Tuning a nanobody against an Acidithiobacillus transcriptional regulator

The starting design is a nanobody (VHH) that the calculation cannot place on its target with confidence. The target is a transcriptional regulator from Acidithiobacillus, possibly just one domain of it. Every structure and effect described here is a prediction, with no experimental test behind it.

Target sequence: MNLISYLDEFGNSALAQALGVTPSLISQWKTGRRNISPESAIRIERATAGAVTRAELRPDIFGPLGGIRDQGAV

Starting nanobody: QVQLVESGGGLVQAGDSLRLSCAASGLTFSSSIMGWFRQAPGREREFVASIRVSSGKTYGTDSVKGRFAISRDNAKNTMYLQMNSLKPEDTAVYYCAAVDLRDPGGVFQYWGQGTQVTVSS

Modelled complex:
Amino acid sequence: MNLISYLDEFGNSALAQALGVTPSLISQWKTGRRNISPESAIRIERATAGAVTRAELRPDIFGPLGGIRDQGAV
Amino acid sequence: QVQLVESGGGLVQAGDSLRLSCAASGLTFSSSIMGWFRQAPGREREFVASIRVSSGKTYGTDSVKGRFAISRDNAKNTMYLQMNSLKPEDTAVYYCAAVDLRDPGGVFQYWGQGTQVTVSS
């Protein structure tokens, strides 16, 4: 699931409680007003049991092409 | 105590259909979200589909949309996954999972033991 669909179904308060963060931070992530750190992406994945993955949240870091920054052209 | 028991897995050929069942007990089924997850060898567990039991509202991952259908039978406290047009990449252990919306956690906290689905080419 993407984060927005997860939060529409399960609620912002439930995820905030599971992560030990404020519902305001969850709302900022949902609206895109705050970037989701790589560490927070991992914590969200764990808290949602993989329903929302770190690759879904940060495809630039955890997606198929993520982390290619030191590979050089081949 | 909550128990989720999957059934209906097996060995099938590509293009075949299979129906998984998840019998739930020890939770309030009508206030639950039920879901299917799968894990292939060497891969991370992935979300497949979910249903909010009260409304029948469903979500499914893009890779299974149009091929898999999730449903429930409130009288039997049972969720189903109808899997059509099966592909070798659907091969995995399929897990039933649940959230009781009356509980404060709000995450998938109850899990079955899994049922193997194998799709040969």
């Amino acid at each position: 699931m993407n984060l927005i669909s997860y939060l529409d179904e399960f609620g912002n308060s439930a995820l905030a409680q599971a992560l030990g963060v404020t519902p305001s931070l969850i709302s900022q992530w949902k609206t895109g007003r705050r970037n989701i750190s790589p560490e927070s992406a991992i914590r969200i994945e764990r808290a949602t049991a993989g329903a929302v993955t770190r690759a879904e949240l940060r495809p630039d870091i955890f997606g198929p092409l993520g982390g290619i920054r030191d590979q050089g052209a081949v | 105590q909550v128990q989720l028991v999957e059934s209906g897995g097996g060995l099938v050929q590509a293009g075949d259909s299979l129906r998984l069942s998840c019998a739930a007990s020890g939770l309030t089924f009508s206030s639950s979200i039920m879901g299917w997850f799968r894990q292939a060898p060497g891969r991370e567990r992935e979300f497949v589909a979910s249903i909010r039991v009260s409304s029948g509202k469903t979500y499914g991952t893009d890779s299974v949309k149009g091929r898999f259908a999730i449903s429930r039978d409130n009288a039997k406290n049972t969720m189903y996954l109808q899997m059509n047009s099966l592909k070798p990449e659907d091969t995995a252990v399929y897990y039933c999972a649940a959230v009781d919306l009356r509980d404060p956690g709000g995450v998938f906290q109850y899990w079955g033991q899994g049922t193997q689905v194998t799709v040969s080419s």

Residues are numbered sequentially along each chain, not by an antibody scheme. Each design makes swaps in the incumbent, the best nanobody so far, and is compared with it.

1. With arginine in place of Lys57 in CDR2, predicted binding is essentially unchanged. Arg57 is modelled in a salt bridge with the target's Glu9, whereas the lysine had no reliable placement. The charge pair brings no clear advantage here, and the starting design remains the incumbent.

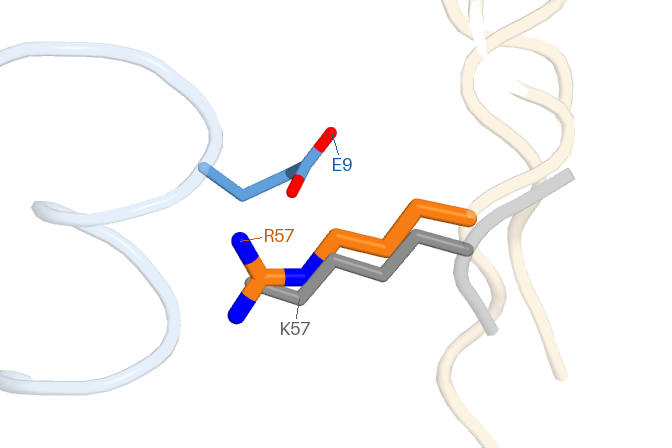
Arginine in place of Lys57 beside the target's Glu9, with the old side chain gray, the new one orange and target residues blue. Dashes in these pictures mark polar contacts in a single prediction; only those that persist from model to model count as bonds in the text.

2. Isoleucine in place of Val107 and asparagine in place of Gln109, both in CDR3, leave the ranking about the same. These conservative swaps lengthen one side chain and shorten the other. The nanobody's position stays uncertain, and neither swap is kept.

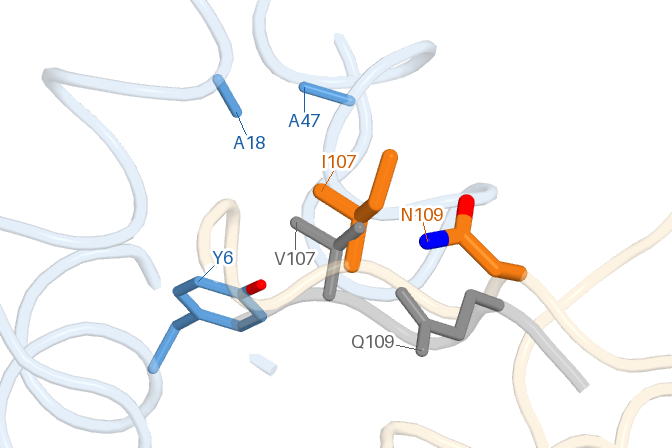
Isoleucine in place of Val107 and asparagine in place of Gln109, with the target's Tyr6, Ala18 and Ala47.

3. Proline in place of Gly105 and isoleucine in place of Val107 give a predicted gain. The nanobody now has a defined pose, with Pro105 against the target's Gln17 and Ile107 against its Ala18, both on a helix. Proline restricts a backbone that glycine leaves flexible, so it may steady CDR3, though this design cannot separate the two swaps. Both enter the incumbent.

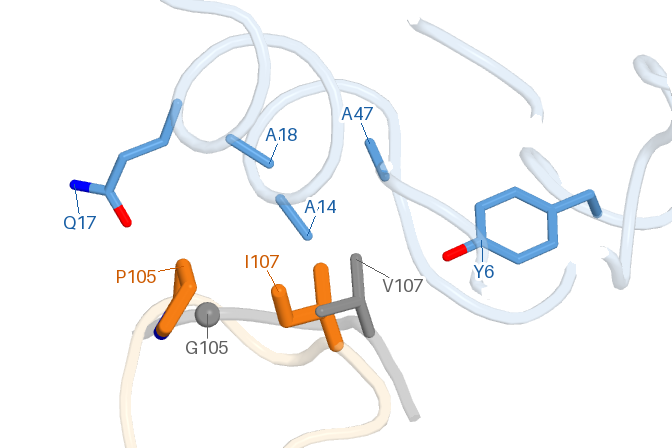
Proline in place of Gly105 and isoleucine in place of Val107, with the target's Ala14, Gln17 and Ala18.

4. Glycine in place of Arg52 in CDR2 is strongly disfavored by the calculation. The arginine lay against the target's Glu9, forming a salt bridge with its side chain and a hydrogen bond to its backbone. Glycine has no side chain to do this, and the pose becomes uncertain. Arg52, apparently an anchor, stays.

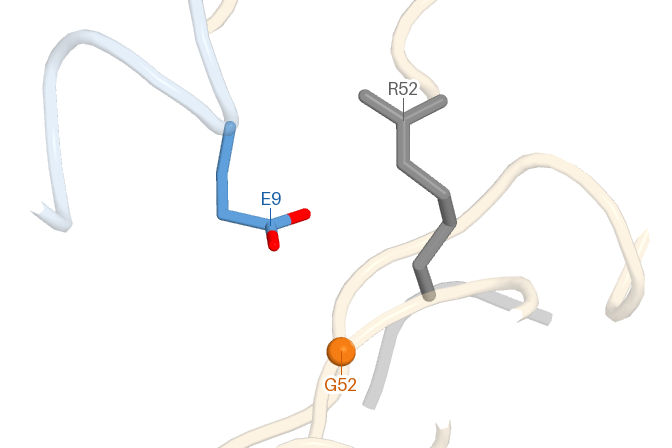
Glycine in place of Arg52, with the target's Glu9.

5. With phenylalanine in place of Ile33 in CDR1 and asparagine in place of Gly106 in CDR3, predicted binding barely moves. Phe33 keeps isoleucine's contacts with the target's Glu9 and Phe10 and also reaches its Met1. Asn106 rests on that same Phe10, which glycine only brushed. The nanobody's Leu101 also meets this ring and its Tyr59 gains a hydrogen bond to the target's Glu9, but Pro105 loses its packing. Added contacts need not mean a better design, and the incumbent stands.

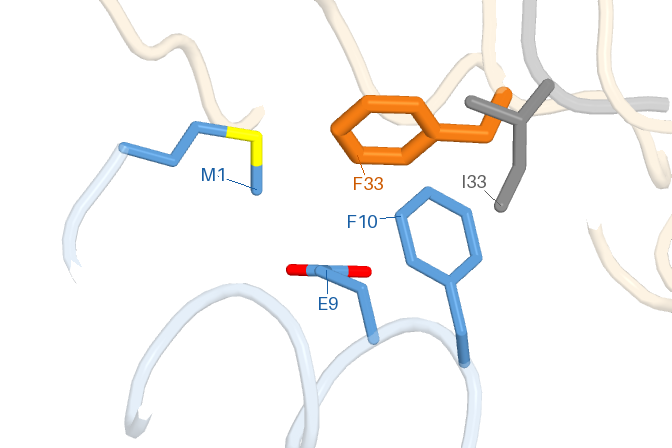
Phenylalanine in place of Ile33, with the target's Met1, Glu9 and Phe10.

6. Glutamate in place of Ile107 and asparagine in place of Phe108 bring a large predicted loss. The old CDR3 side chains covered the target's Ala18 and Phe10, respectively, and without them no dependable pose emerges. Charged or polar groups probably suit these nonpolar partners poorly, although either swap could be responsible. Both are dropped.

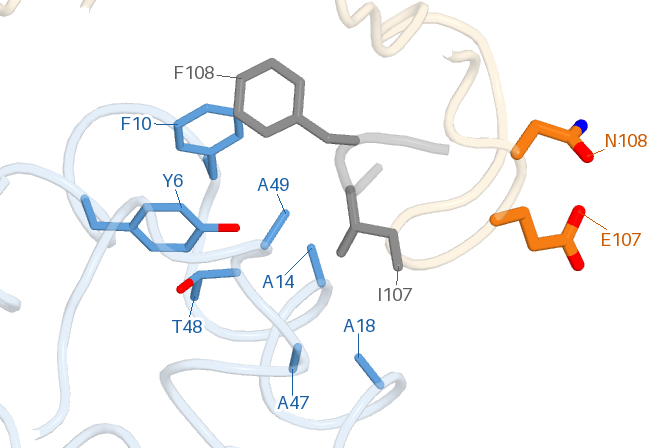
Glutamate in place of Ile107 and asparagine in place of Phe108, overlaid on the incumbent's pose with the target's Phe10 and Ala18.

7. A design with arginine in place of Ser50 in CDR2 and leucine in place of Pro105 ranks far worse. Ser50 only grazed the target's Met1, while Pro105 sat against its Gln17, and the new design cannot be placed reliably. Arginine may be too long for the site, or the loop may miss proline's rigidity. The incumbent is retained.

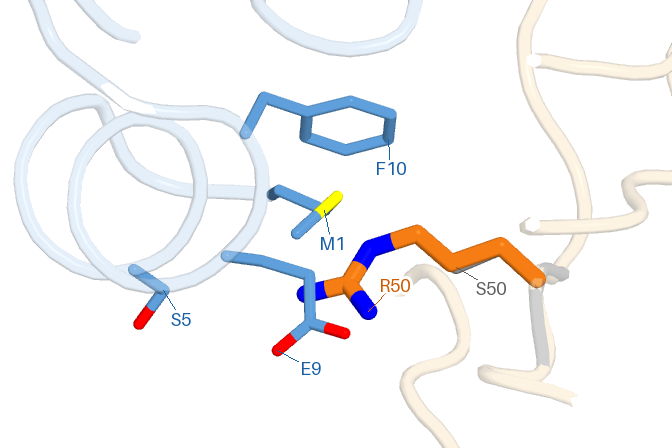
Arginine in place of Ser50, overlaid on the incumbent's pose with the target's Met1, Ser5, Glu9 and Phe10.

8. Predicted binding is improved by arginine in place of Lys57 together with histidine in place of Tyr59, both in CDR2. Lys57 hardly reached the target's Glu9, whereas Arg57 forms a salt bridge with it. His59 gives up tyrosine's contact with the target's Ser5, still packs against its Met1 and Glu9, and adds a hydrogen bond to the latter. Surrounding this acid with positive and hydrogen-bonding groups plausibly explains the gain, and the two swaps are carried forward together.

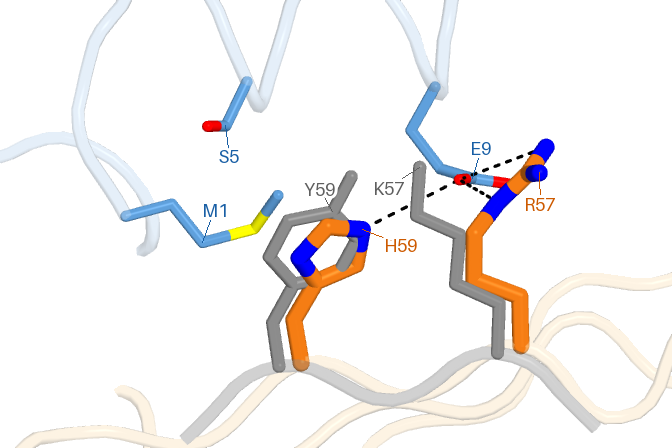
Arginine in place of Lys57 and histidine in place of Tyr59, with the target's Met1, Ser5 and Glu9.

9. Lysine in place of Arg52 and isoleucine in place of Phe108 sharply reduce predicted binding. The old residues held the target's Glu9 and Phe10, respectively, and the new pose is uncertain. Lysine keeps the charge and isoleucine stays nonpolar, but both alter the shape. This design alone cannot show which matters, and it is set aside.

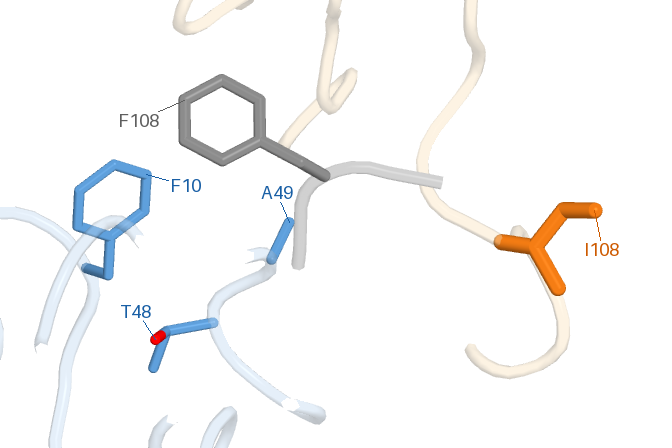
Isoleucine in place of Phe108, overlaid on the incumbent's pose with the target's Phe10, Thr48 and Ala49.

10. With glycine back in place of Pro105, the design ranks much worse. Packing against the target's Gln17 fades to light touches on its Ala14, Leu15 and Gln17, and a new contact between Ile107 and the target's Ala47 does not compensate. This single swap isolates proline's value, which probably lies in both packing and loop stiffness. Pro105 stays.

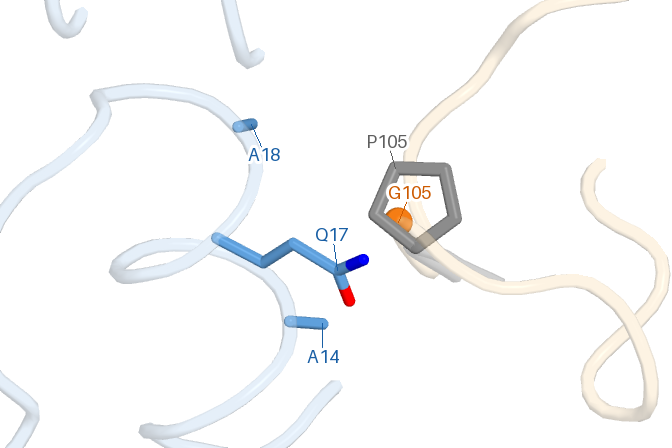
Glycine in place of Pro105, with the target's Ala14, Gln17 and Ala18.

11. Phenylalanine in place of Gly106 produces a large predicted loss. Glycine lay lightly over the target's Phe10 and Ala14. The new ring presses on that alanine, and Ile33 gains contact with the target's Glu9, but Pro105 and Ile107 both lose their packing. The bulk seems to lever CDR3 off the helix, and the swap is discarded.

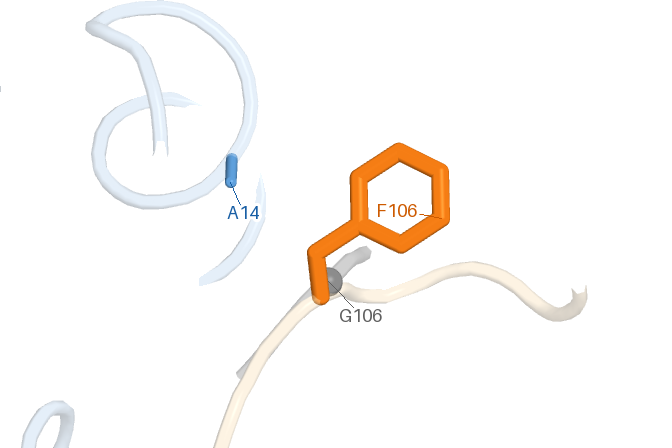
Phenylalanine in place of Gly106, with the target's Ala14.

12. The calculation strongly disfavors leucine in place of Arg57 combined with serine in place of Gly106. Uncharged leucine forfeits the salt bridge to the target's Glu9, while serine only skims its Tyr6, Phe10 and Ala14. Ile33 picks up contact with the target's Glu9, but Ile107 leaves its partner, Ala18. The missing charge pair is a plausible cause, though serine may contribute. Neither is kept.

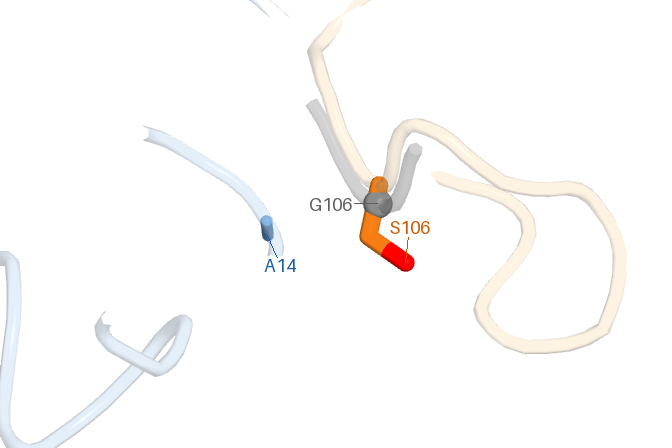
Serine in place of Gly106, with the target's Ala14.

13. Predicted binding is greatly reduced with tryptophan in place of Ile107. Isoleucine fitted against the target's small Ala18, whereas the tryptophan design finds no settled pose. Being nonpolar is apparently not enough, and the double ring may simply be too large. Ile107 remains.

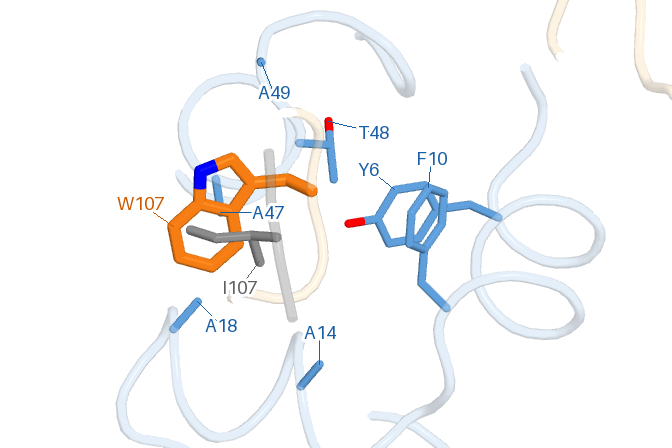
Tryptophan in place of Ile107, with the target's Tyr6, Phe10, Ala14, Ala18 and Ala47.

14. Proline in place of Ile33 and arginine in place of Gly106 rank far worse. Ile33 had packed against the target's Phe10, with Gly106 close by, and the placement is now unreliable. Proline could distort CDR1 and arginine could crowd the helix, but their effects cannot be told apart. The incumbent holds.

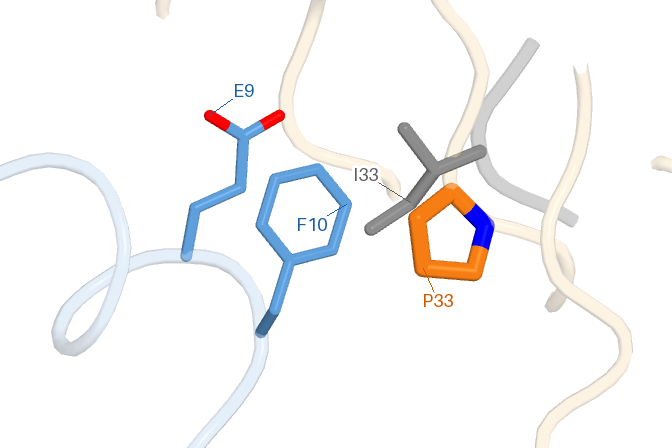
Proline in place of Ile33, with the target's Glu9 and Phe10.

15. Tryptophan in place of His59 gives a predicted loss. It still lies against the target's Met1 and Glu9, but the hydrogen bond to that glutamate disappears, as does Arg52's packing against it. The larger ring seems to disturb the arrangement around the acid, so His59 is kept.

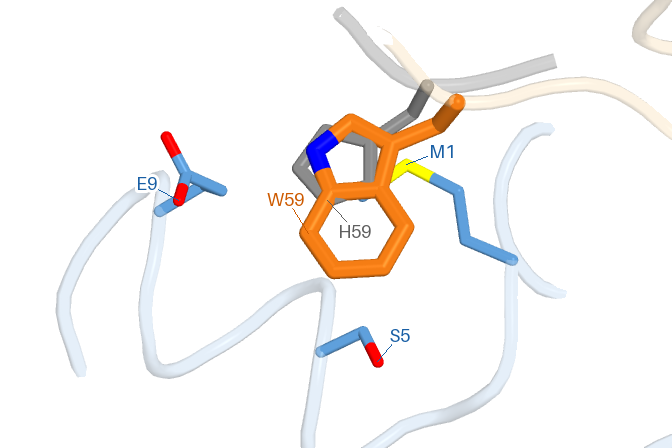
Tryptophan in place of His59, with the target's Met1, Ser5 and Glu9.

16. With leucine in place of Pro104 and tryptophan in place of Gly106, both in CDR3, predicted binding falls steeply. Leucine, like proline, scarcely meets the target's Gln17. Trp106 covers the target's Phe10 and Ala14, and Ile33 reaches its Glu9, but Pro105 and Ile107 again lose their hold. The resemblance to design 11 points to bulk at 106, without clearing leucine. Both swaps are dropped.

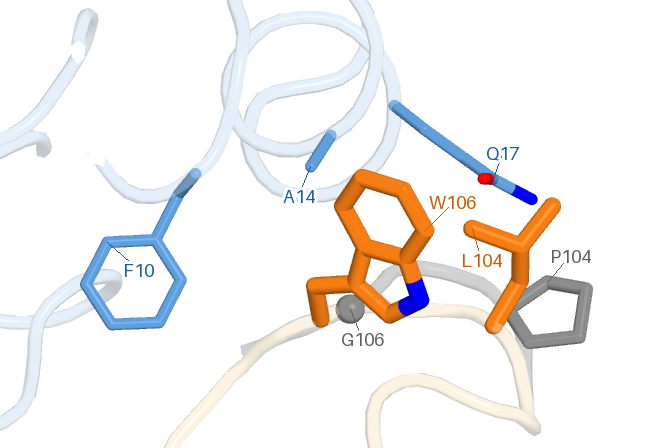
Leucine in place of Pro104 and tryptophan in place of Gly106, with the target's Phe10, Ala14 and Gln17.

17. Lysine in place of Arg52, on its own, ranks better. It preserves the salt bridge and backbone hydrogen bond to the target's Glu9, though with less packing, and Ile33 now leans on that residue. His59 loses its hydrogen bond and Ile107 its contact with the target's Ala18, so the contacts do not readily explain the gain. Lys52 joins the incumbent, and the result implicates the Phe108 swap in the loss seen in design 9.

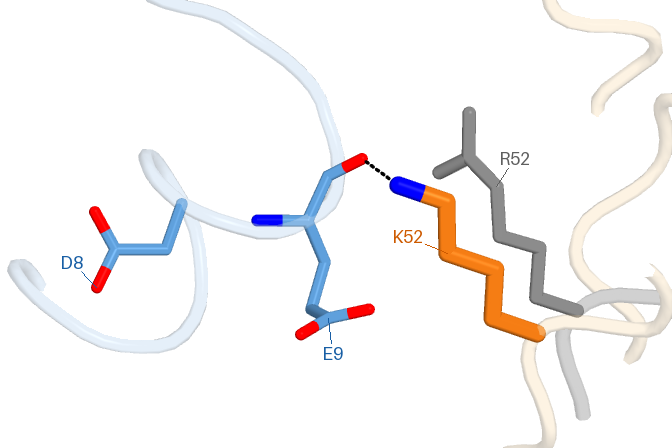
Lysine in place of Arg52, with the target's Asp8 and Glu9.

18. Arginine in place of Lys52 and alanine in place of Gly106 reduce predicted binding. Arginine's packing against the target's Glu9 returns, along with His59's hydrogen bond, while alanine touches the target's Phe10 and Ala14 as lightly as glycine did. Undoing the previous gain may be explanation enough, leaving alanine's effect unclear. The incumbent is unchanged.

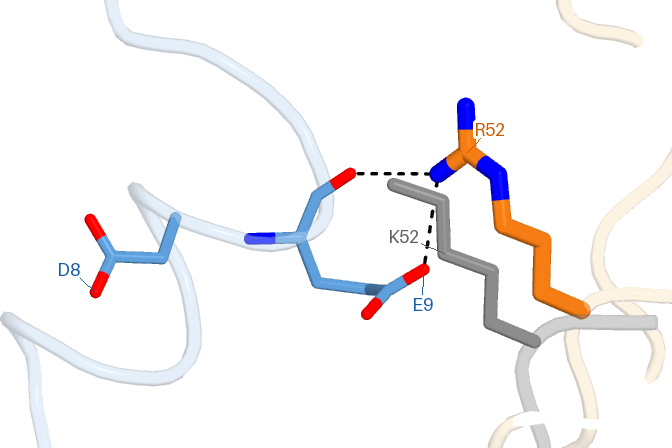
Arginine in place of Lys52, with the target's Asp8 and Glu9.

The best overall is design 17, which carries Lys52, Arg57, His59, Pro105 and Ile107. It ranks far better than the start, with moderate confidence in its predicted interface.

Final nanobody: QVQLVESGGGLVQAGDSLRLSCAASGLTFSSSIMGWFRQAPGREREFVASIKVSSGRTHGTDSVKGRFAISRDNAKNTMYLQMNSLKPEDTAVYYCAAVDLRDPPGIFQYWGQGTQVTVSS

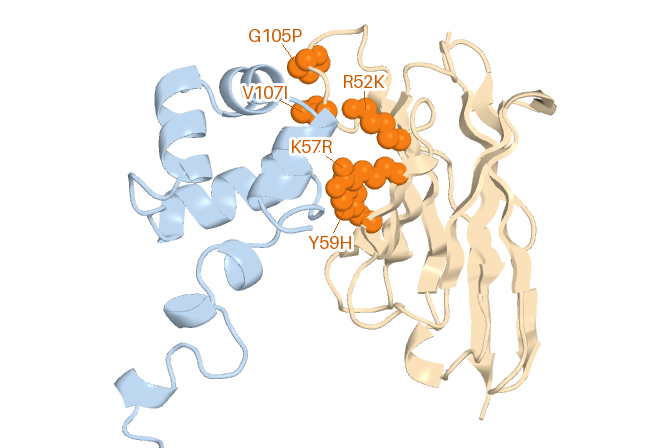
The whole final complex, with the target pale blue, the nanobody pale orange and side chains that differ from the start as orange spheres.

The predictions favor a binder built around the target's Glu9 and Phe10. The glutamate is best met by positive side chains at nanobody positions 52 and 57, with lysine preferred at 52 and histidine alongside at 59. The phenylalanine takes nonpolar cover from Ile33, Val99 and Phe108, the last apparently needing its ring. Proline at 105 is favored against the target's Gln17, and isoleucine beats tryptophan at 107 despite lacking a clear contact in the final model.

The framework contributes too: the nanobody's Phe37 and Trp111 meet the target's Ala49, and its Phe47 meets the target's Met1 and Ala51. Its Glu44 sits near the target's like-charged Glu45, a possible liability that no design tests.

The calculation argues against removing the positive charges, putting tryptophan at 59, or making 107 and 108 polar together. It also disfavors large aromatics at 106, where glycine is a safe choice, although asparagine is tolerated alongside Phe33.